Substitutions in a minibinder against a Pontibacter C40 family peptidase

Target, a C40 family peptidase from Pontibacter, possibly one domain of the protein: MERDWIRAGGDAPAGELITYAMSLMGTPYKYGGTTDSGFDCSGFTSHVFQEFGVPISRSSTTQSEDGIAVSRDEAQPGDLVIFTGTNPHVREPGHVGIVISEPGDTISFVHSSSNGGVKISQVEGTGYDVRFLGVRRVL

Starting minibinder, 63 residues: QVTYEEVKRVIQEIQEQLDQIEERIDEMVRNGYSDEEMQILWEREEYLENLIMKLYELLRKLQ

A model of the two together, with the target as the first chain:
Amino acid sequence: MERDWIRAGGDAPAGELITYAMSLMGTPYKYGGTTDSGFDCSGFTSHVFQEFGVPISRSSTTQSEDGIAVSRDEAQPGDLVIFTGTNPHVREPGHVGIVISEPGDTISFVHSSSNGGVKISQVEGTGYDVRFLGVRRVL
Amino acid sequence: QVTYEEVKRVIQEIQEQLDQIEERIDEMVRNGYSDEEMQILWEREEYLENLIMKLYELLRKLQ
Repeated sequence: MERDWIRAGGDAPAGELITYAMSLMGTPYKYGGTTDSGFDCSGFTSHVFQEFGVPISRSSTTQSEDGIAVSRDEAQPGDLVIFTGTNPHVREPGHVGIVISEPGDTISFVHSSSNGGVKISQVEGTGYDVRFLGVRRVL
Repeated sequence: QVTYEEVKRVIQEIQEQLDQIEERIDEMVRNGYSDEEMQILWEREEYLENLIMKLYELLRKLQ
């Protein structure tokens, strides 16, 4: 099994990546964490992608520049969704998750939250909508 | 001094408060909101998030 197949295939890596990300549900939040004993937001995303041979940047700020920009309505499973920190008036990256929803649907994402650790949240109808900055595709 | 169980209990209480704040923020997003009320909730959420992170660090040291 070659890395080139995985990258050229696309769909299989996203599905397996999401399955792995979901298996980490409930892992506690840990500032600076990058292992299954605890993750911060970008530590979770970088850990998940590294398990599948796709290196991404370590911080949410630098992850906001990885890959290519994707419009909100085209977000798909495996994309990174980028948010401000808790204060949405500061329009700088401060949080990140992995999209699990299909294009055109309400965006759902898996992420490591300081409230509850690894969990699923939605963008539309929540405070994450106010904090929304963009979507990055690295797969 | 401070025990593992005591820290866990305080963390749970803060998580309940964070859940209530997030639920209120979500309601305000769906129904309309004043900037002033929303800002108060964001500031309180940020404060509690910082506190809970410090408590998680303490909890790990008590293992």

The site consisted mostly of target loops, around Tyr29 to Tyr31, Thr86 to His89, Ser114 to Gly116, and Gly125 and Thr126, with helical Gly127, Val130 and Arg131 alongside. The binder faced it with two helices. All structures and outcomes here were computed, and none was measured. Each round tested a binder substitution against the incumbent, the best design so far.

Round 1 made Val29Ser in the first helix, where valine rested against target Gly125 and Thr126. The variant was expected to be a far weaker binder. No reliable pose emerged, perhaps because the small, polar serine could not replace valine's nonpolar contact.

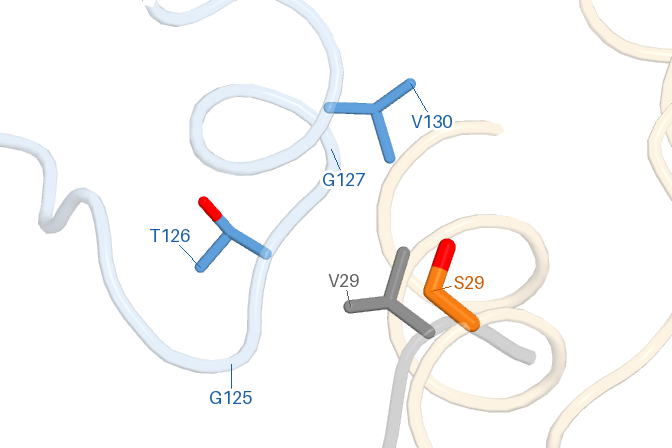
Val29Ser laid onto the incumbent's pose near target Gly125 and Thr126, with the old side chain gray, the new one orange and target residues blue. The close-ups each come from a single predicted structure, whose polar contacts are dashed; some don't hold up in repeat predictions, and the text doesn't count them.

Round 2 replaced the same valine with Val29Leu. This was predicted to be severely damaging, and the binder's placement was again uncertain. Leucine is also nonpolar but branches farther from the backbone, suggesting that shape mattered here.

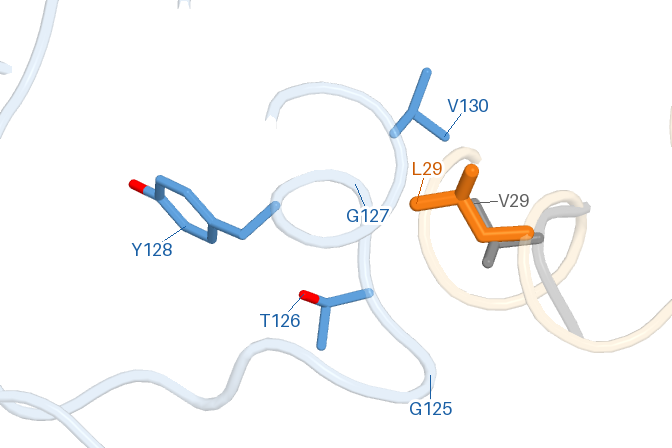
Val29Leu laid onto the incumbent's pose near target Gly125 and Thr126.

In round 3, Asp26Val changed a first-helix residue that touched target Thr126 and hydrogen-bonded to the backbone of Gly127. Binding was predicted to be greatly impaired, with no dependable pose. Valine's side chain cannot accept a backbone hydrogen bond, which probably cost an anchor.

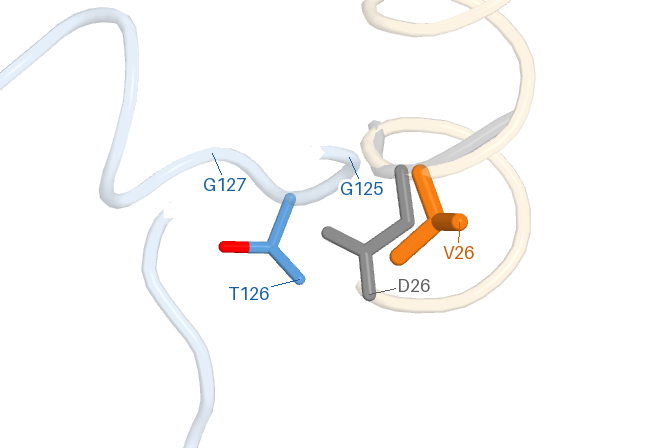
Asp26Val laid onto the incumbent's pose near target Thr126 and Gly127.

Round 4 moved to the second helix with Glu45Leu, where glutamate lay against target Thr86. The substitution was predicted to be advantageous and was carried forward. Leucine kept the contact and plausibly suited threonine's methyl group better than a charged side chain did. Binder Glu49 switched its hydrogen bond from target Thr86 to Ser114, and binder Tyr56 gained one to the Ser114 backbone.

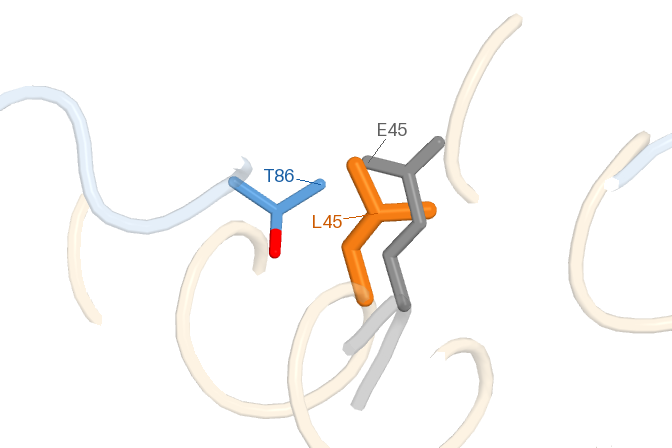
Glu45Leu beside target Thr86.

Round 5 tried Glu46Gln at the next position, which also touched target Thr86. Predicted binding was about the same, so the incumbent stayed. Glutamine only grazed target Thr86 and Asn87, while binder Glu49 regained its bond to Thr86. Charge on this long side chain seemed to matter little.

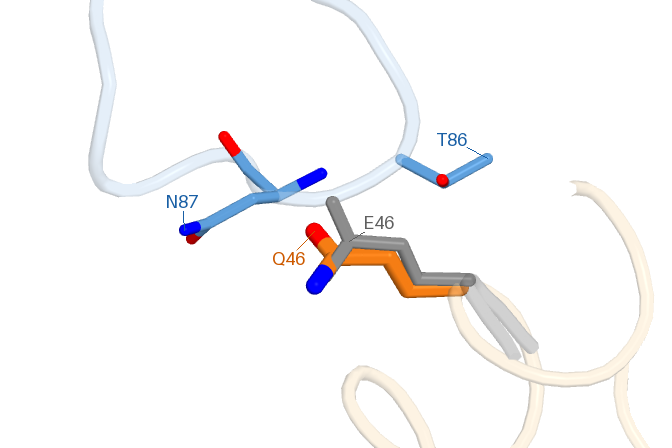
Glu46Gln beside target Thr86 and Asn87.

Val29Thr, in round 6, revisited the valine against target Gly125 and Thr126. The variant was predicted to bind worse. Threonine retained the Thr126 contact but lost Gly125. It shares valine's branched shape, so exchanging a methyl for a hydroxyl was the likely cost.

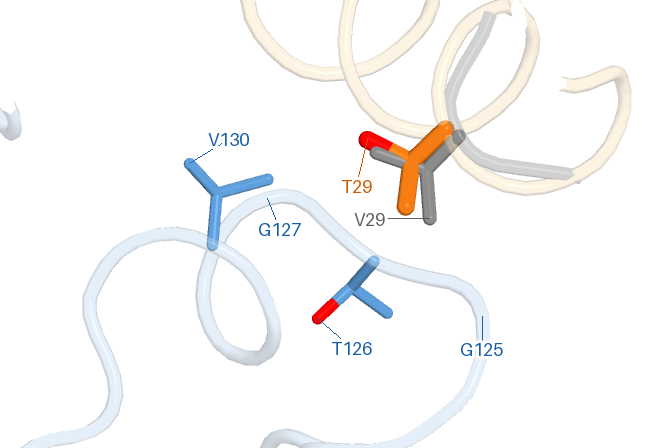
Val29Thr beside target Gly125 and Thr126.

Round 7 introduced Asp35Leu early in the second helix, where aspartate had no consistent target contact. This design was expected to be a stronger binder and became the incumbent. Leucine settled against target Pro88 and His89, whose rings probably offered a good surface for a nonpolar group. Farther away, binder Gln15 gained a hydrogen bond to the target's Ser114 backbone, and binder Glu57 and Arg60 met target Tyr31.

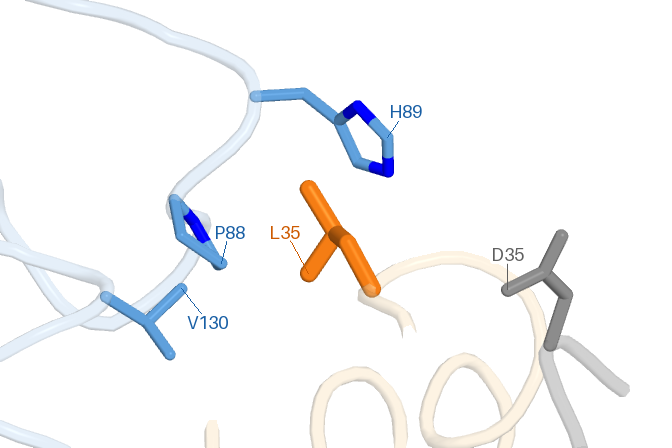
Asp35Leu near target Pro88 and His89, with the old binder laid onto the new pose.

Round 8 exchanged that leucine on target Pro88 and His89 through Leu35Met. The change was predicted to be tolerated without benefit, and leucine stayed. Methionine kept both contacts and reached target Val130, suggesting that either nonpolar side chain covered the patch adequately.

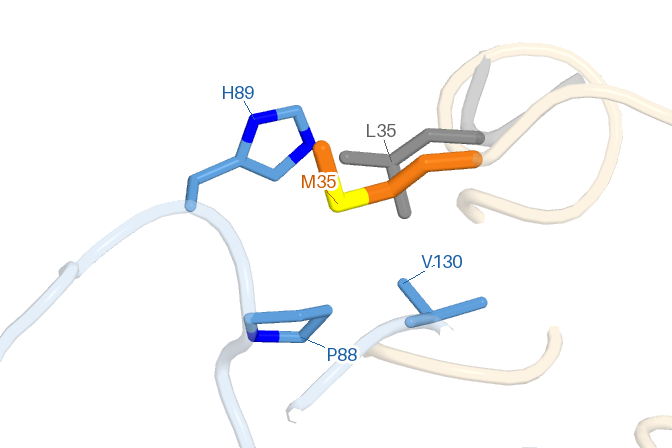
Leu35Met beside target Pro88, His89 and Val130.

In round 9, Val29Asn again replaced the valine touching target Gly125 and Thr126. The prediction was for much worse binding. Asparagine hydrogen-bonded to the Thr126 backbone, but the packing disappeared. Binder Gln15 lost its contacts with target Ser114 and Asn115, and binder Glu49 traded target Ser114 for Thr86. A polar bond apparently could not replace the nonpolar fit.

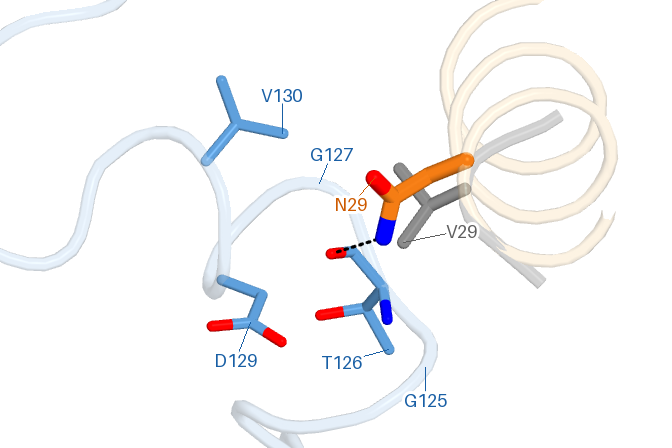
Val29Asn beside target Gly125 and Thr126.

Round 10 tested Met53His in the second helix, where methionine contacted target Tyr29 and Tyr31. Expected binding hardly changed, and methionine was retained. Histidine packed against and hydrogen-bonded to Tyr29 but left Tyr31, while binder Ile52 met target Ser114. The gains and loss may have cancelled.

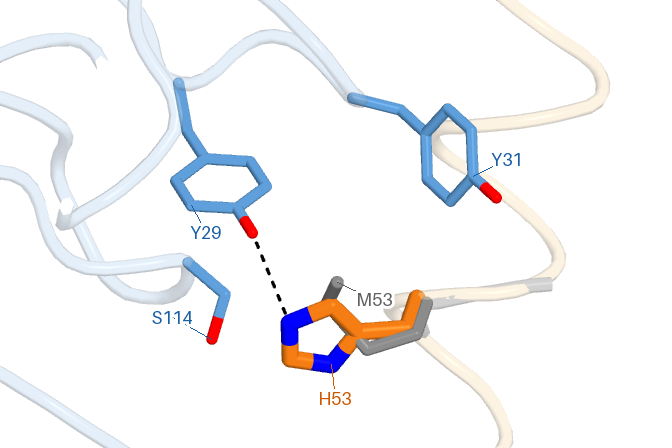
Met53His beside target Tyr29 and Tyr31.

Round 11 made Glu46Asp, shortening a glutamate that by then touched target Thr86 and Asn87. It was predicted to improve binding and was adopted. Aspartate kept both contacts and added a hydrogen bond to Thr86, although binder Arg30 lost its bond to the target's Gly125 backbone. Since glutamine had made no difference, the shorter reach probably placed the acceptor better.

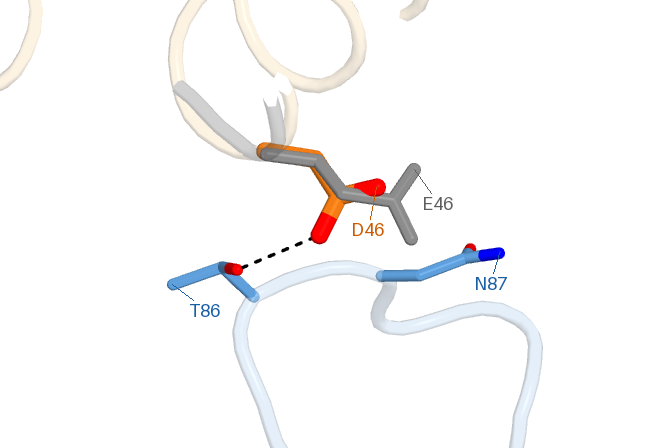
Glu46Asp beside target Thr86 and Asn87.

Glu49Arg, in round 12, reversed the charge of a second-helix residue that touched target Thr86 and hydrogen-bonded to Ser114. A weaker binder was expected. Arginine kept both interactions, binder Arg30 recovered its backbone bond, and binder Arg60 left target Tyr31. These contacts did not clearly explain the decline, though charge or bulk may have contributed.

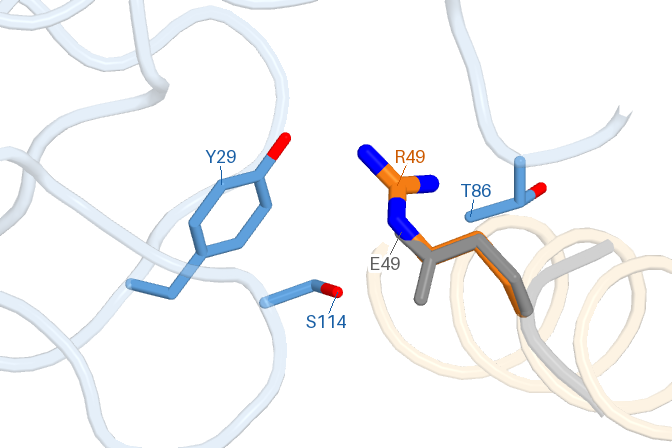
Glu49Arg beside target Thr86 and Ser114.

Round 13 tried Glu57Ile late in the second helix, where glutamate lay on target Tyr31. This was predicted to be tolerated but no better, and was not kept. Isoleucine held the same contact, suggesting that the ring needed no charged partner. Binder Arg30 and Arg60 bonded to the target backbone at Gly125 and Gly32, respectively.

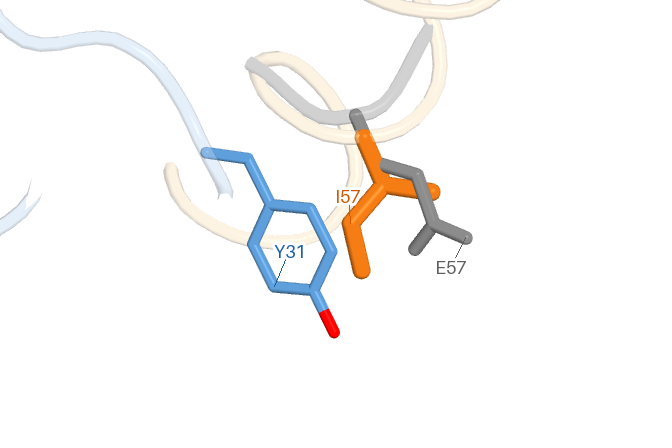
Glu57Ile beside target Tyr31.

In round 14, Tyr56Asp replaced a second-helix residue that packed against target Tyr29 and Ser114 and hydrogen-bonded to the latter's backbone. It was predicted to impair binding. Aspartate made no lasting contact, probably being too short to span the gap. Binder Gln15 and Leu45 also lost their contacts, although Arg30 regained its backbone bond.

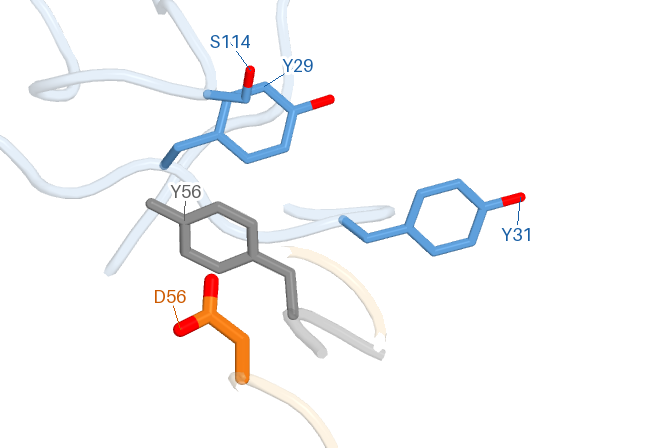
Tyr56Asp near target Tyr29 and Ser114.

Round 15 applied Val29Ile to the valine on target Gly125 and Thr126. The variant was predicted to bind about as well, so valine stayed. Isoleucine kept both contacts and added target Val130, which binder Leu35 also reached, while binder Asp46 bonded to the target's Asn87 backbone. Like valine, isoleucine is nonpolar and branches at the beta carbon, next to the backbone. No other replacement had combined these features, which likely explained the tolerance.

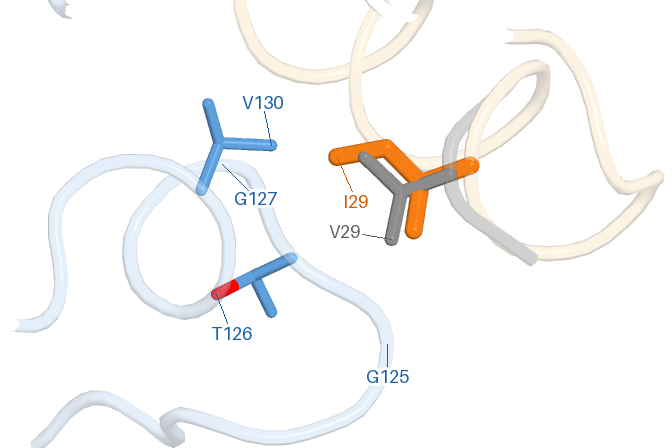
Val29Ile beside target Gly125, Thr126 and Val130.

Round 16 tested Glu49Ser at the glutamate linking target Thr86 and Ser114. The substitution was predicted to be damaging. Serine still touched Thr86 but lost the Ser114 hydrogen bond. Because arginine had kept that bond and also fared worse, glutamate's particular length and negative charge seemed to matter.

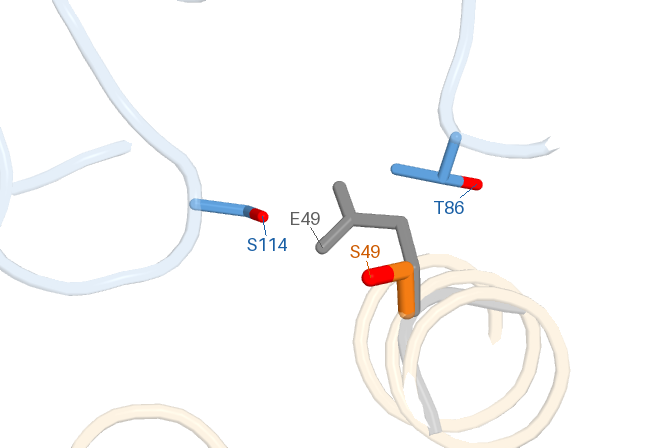
Glu49Ser near target Thr86 and Ser114.

Glu57Gln, in round 17, removed the charge from the glutamate on target Tyr31. No real change in binding was predicted, and the incumbent stood. Glutamine preserved the contact, as isoleucine had, and binder Arg30 regained its backbone bond. The position appeared permissive.

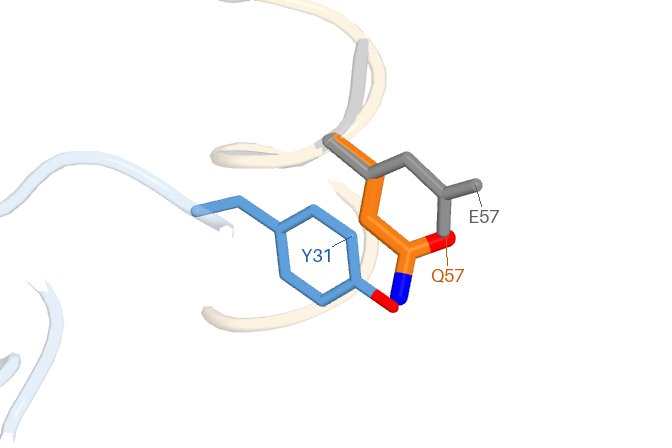
Glu57Gln beside target Tyr31.

Round 18 made Glu22Arg in the first helix, where glutamate hydrogen-bonded to target Asn115. The design was expected to be a much weaker binder. Arginine bonded to and packed against Asn115, but binder Gln15, Leu18 and Asp19 all lost their contacts with it. The larger, positive side chain probably disrupted this cluster.

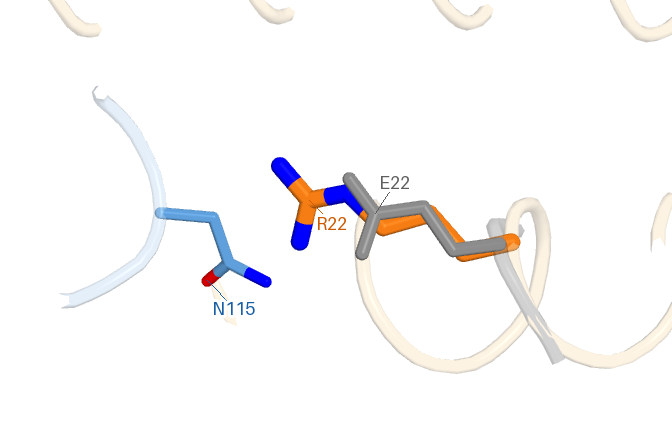
Glu22Arg beside target Asn115.

In round 19, Arg60Gln altered a residue near the second helix's end that rested on target Tyr31. Predicted binding stayed level, and arginine was kept. Glutamine merely brushed target Lys30 and Tyr31, while binder Arg30 recovered its backbone bond. This peripheral contact seemed to contribute little.

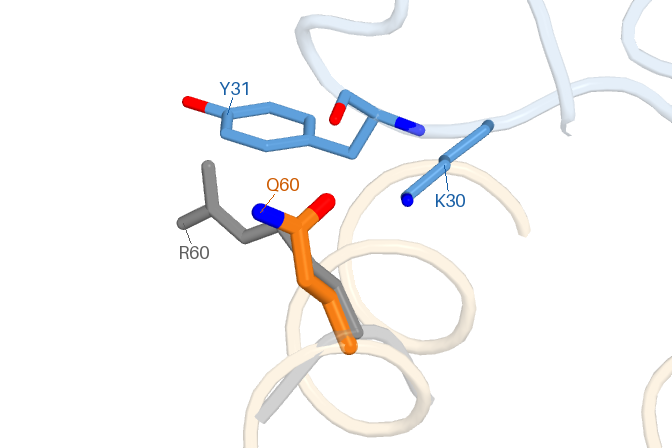
Arg60Gln near target Lys30 and Tyr31.

The best design carried Asp35Leu + Glu45Leu + Glu46Asp. It had a confidently modelled interface and was predicted to bind far better than the starting design.

Its sequence: QVTYEEVKRVIQEIQEQLDQIEERIDEMVRNGYSLEEMQILWERLDYLENLIMKLYELLRKLQ

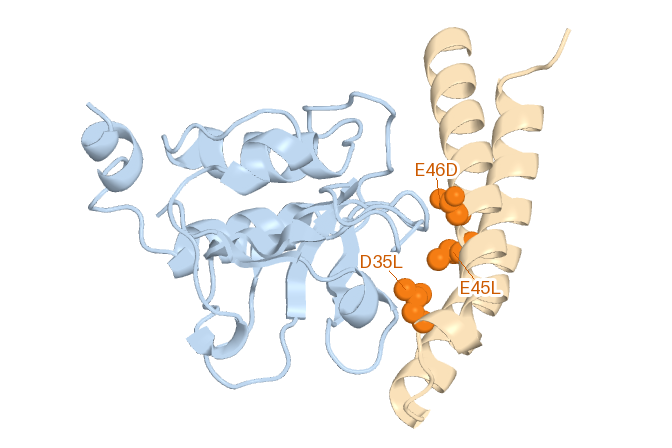
The final complex, with the target pale blue, the binder pale orange and side chains that differ from the start as orange spheres.

For this target, the predictions favored a first helix with a nonpolar, beta-branched residue at binder position 29 against target Gly125 and Thr126, and Asp26 bonding to the target's Gly127 backbone. They also favored preserving binder Gln15, Leu18, Asp19 and Glu22 around target Asn115.

On the second helix, they favored leucine or methionine at position 35 over target Pro88 and His89, and leucine at 45 with the short aspartate at 46 against target Thr86. Binder Glu49 and Tyr56 were best left engaging target Ser114. Binder Trp42 touched target Pro88, Gly127, Val130 and Arg131 but was never varied, while positions 53, 57 and 60 accepted the alternatives tried.

The predictions argued against polar residues or leucine at binder position 29, valine at 26, arginine at 22, arginine or serine at 49, and aspartate at 56. A new hydrogen bond or contact did not by itself bring better predicted binding, especially when neighboring interactions were lost.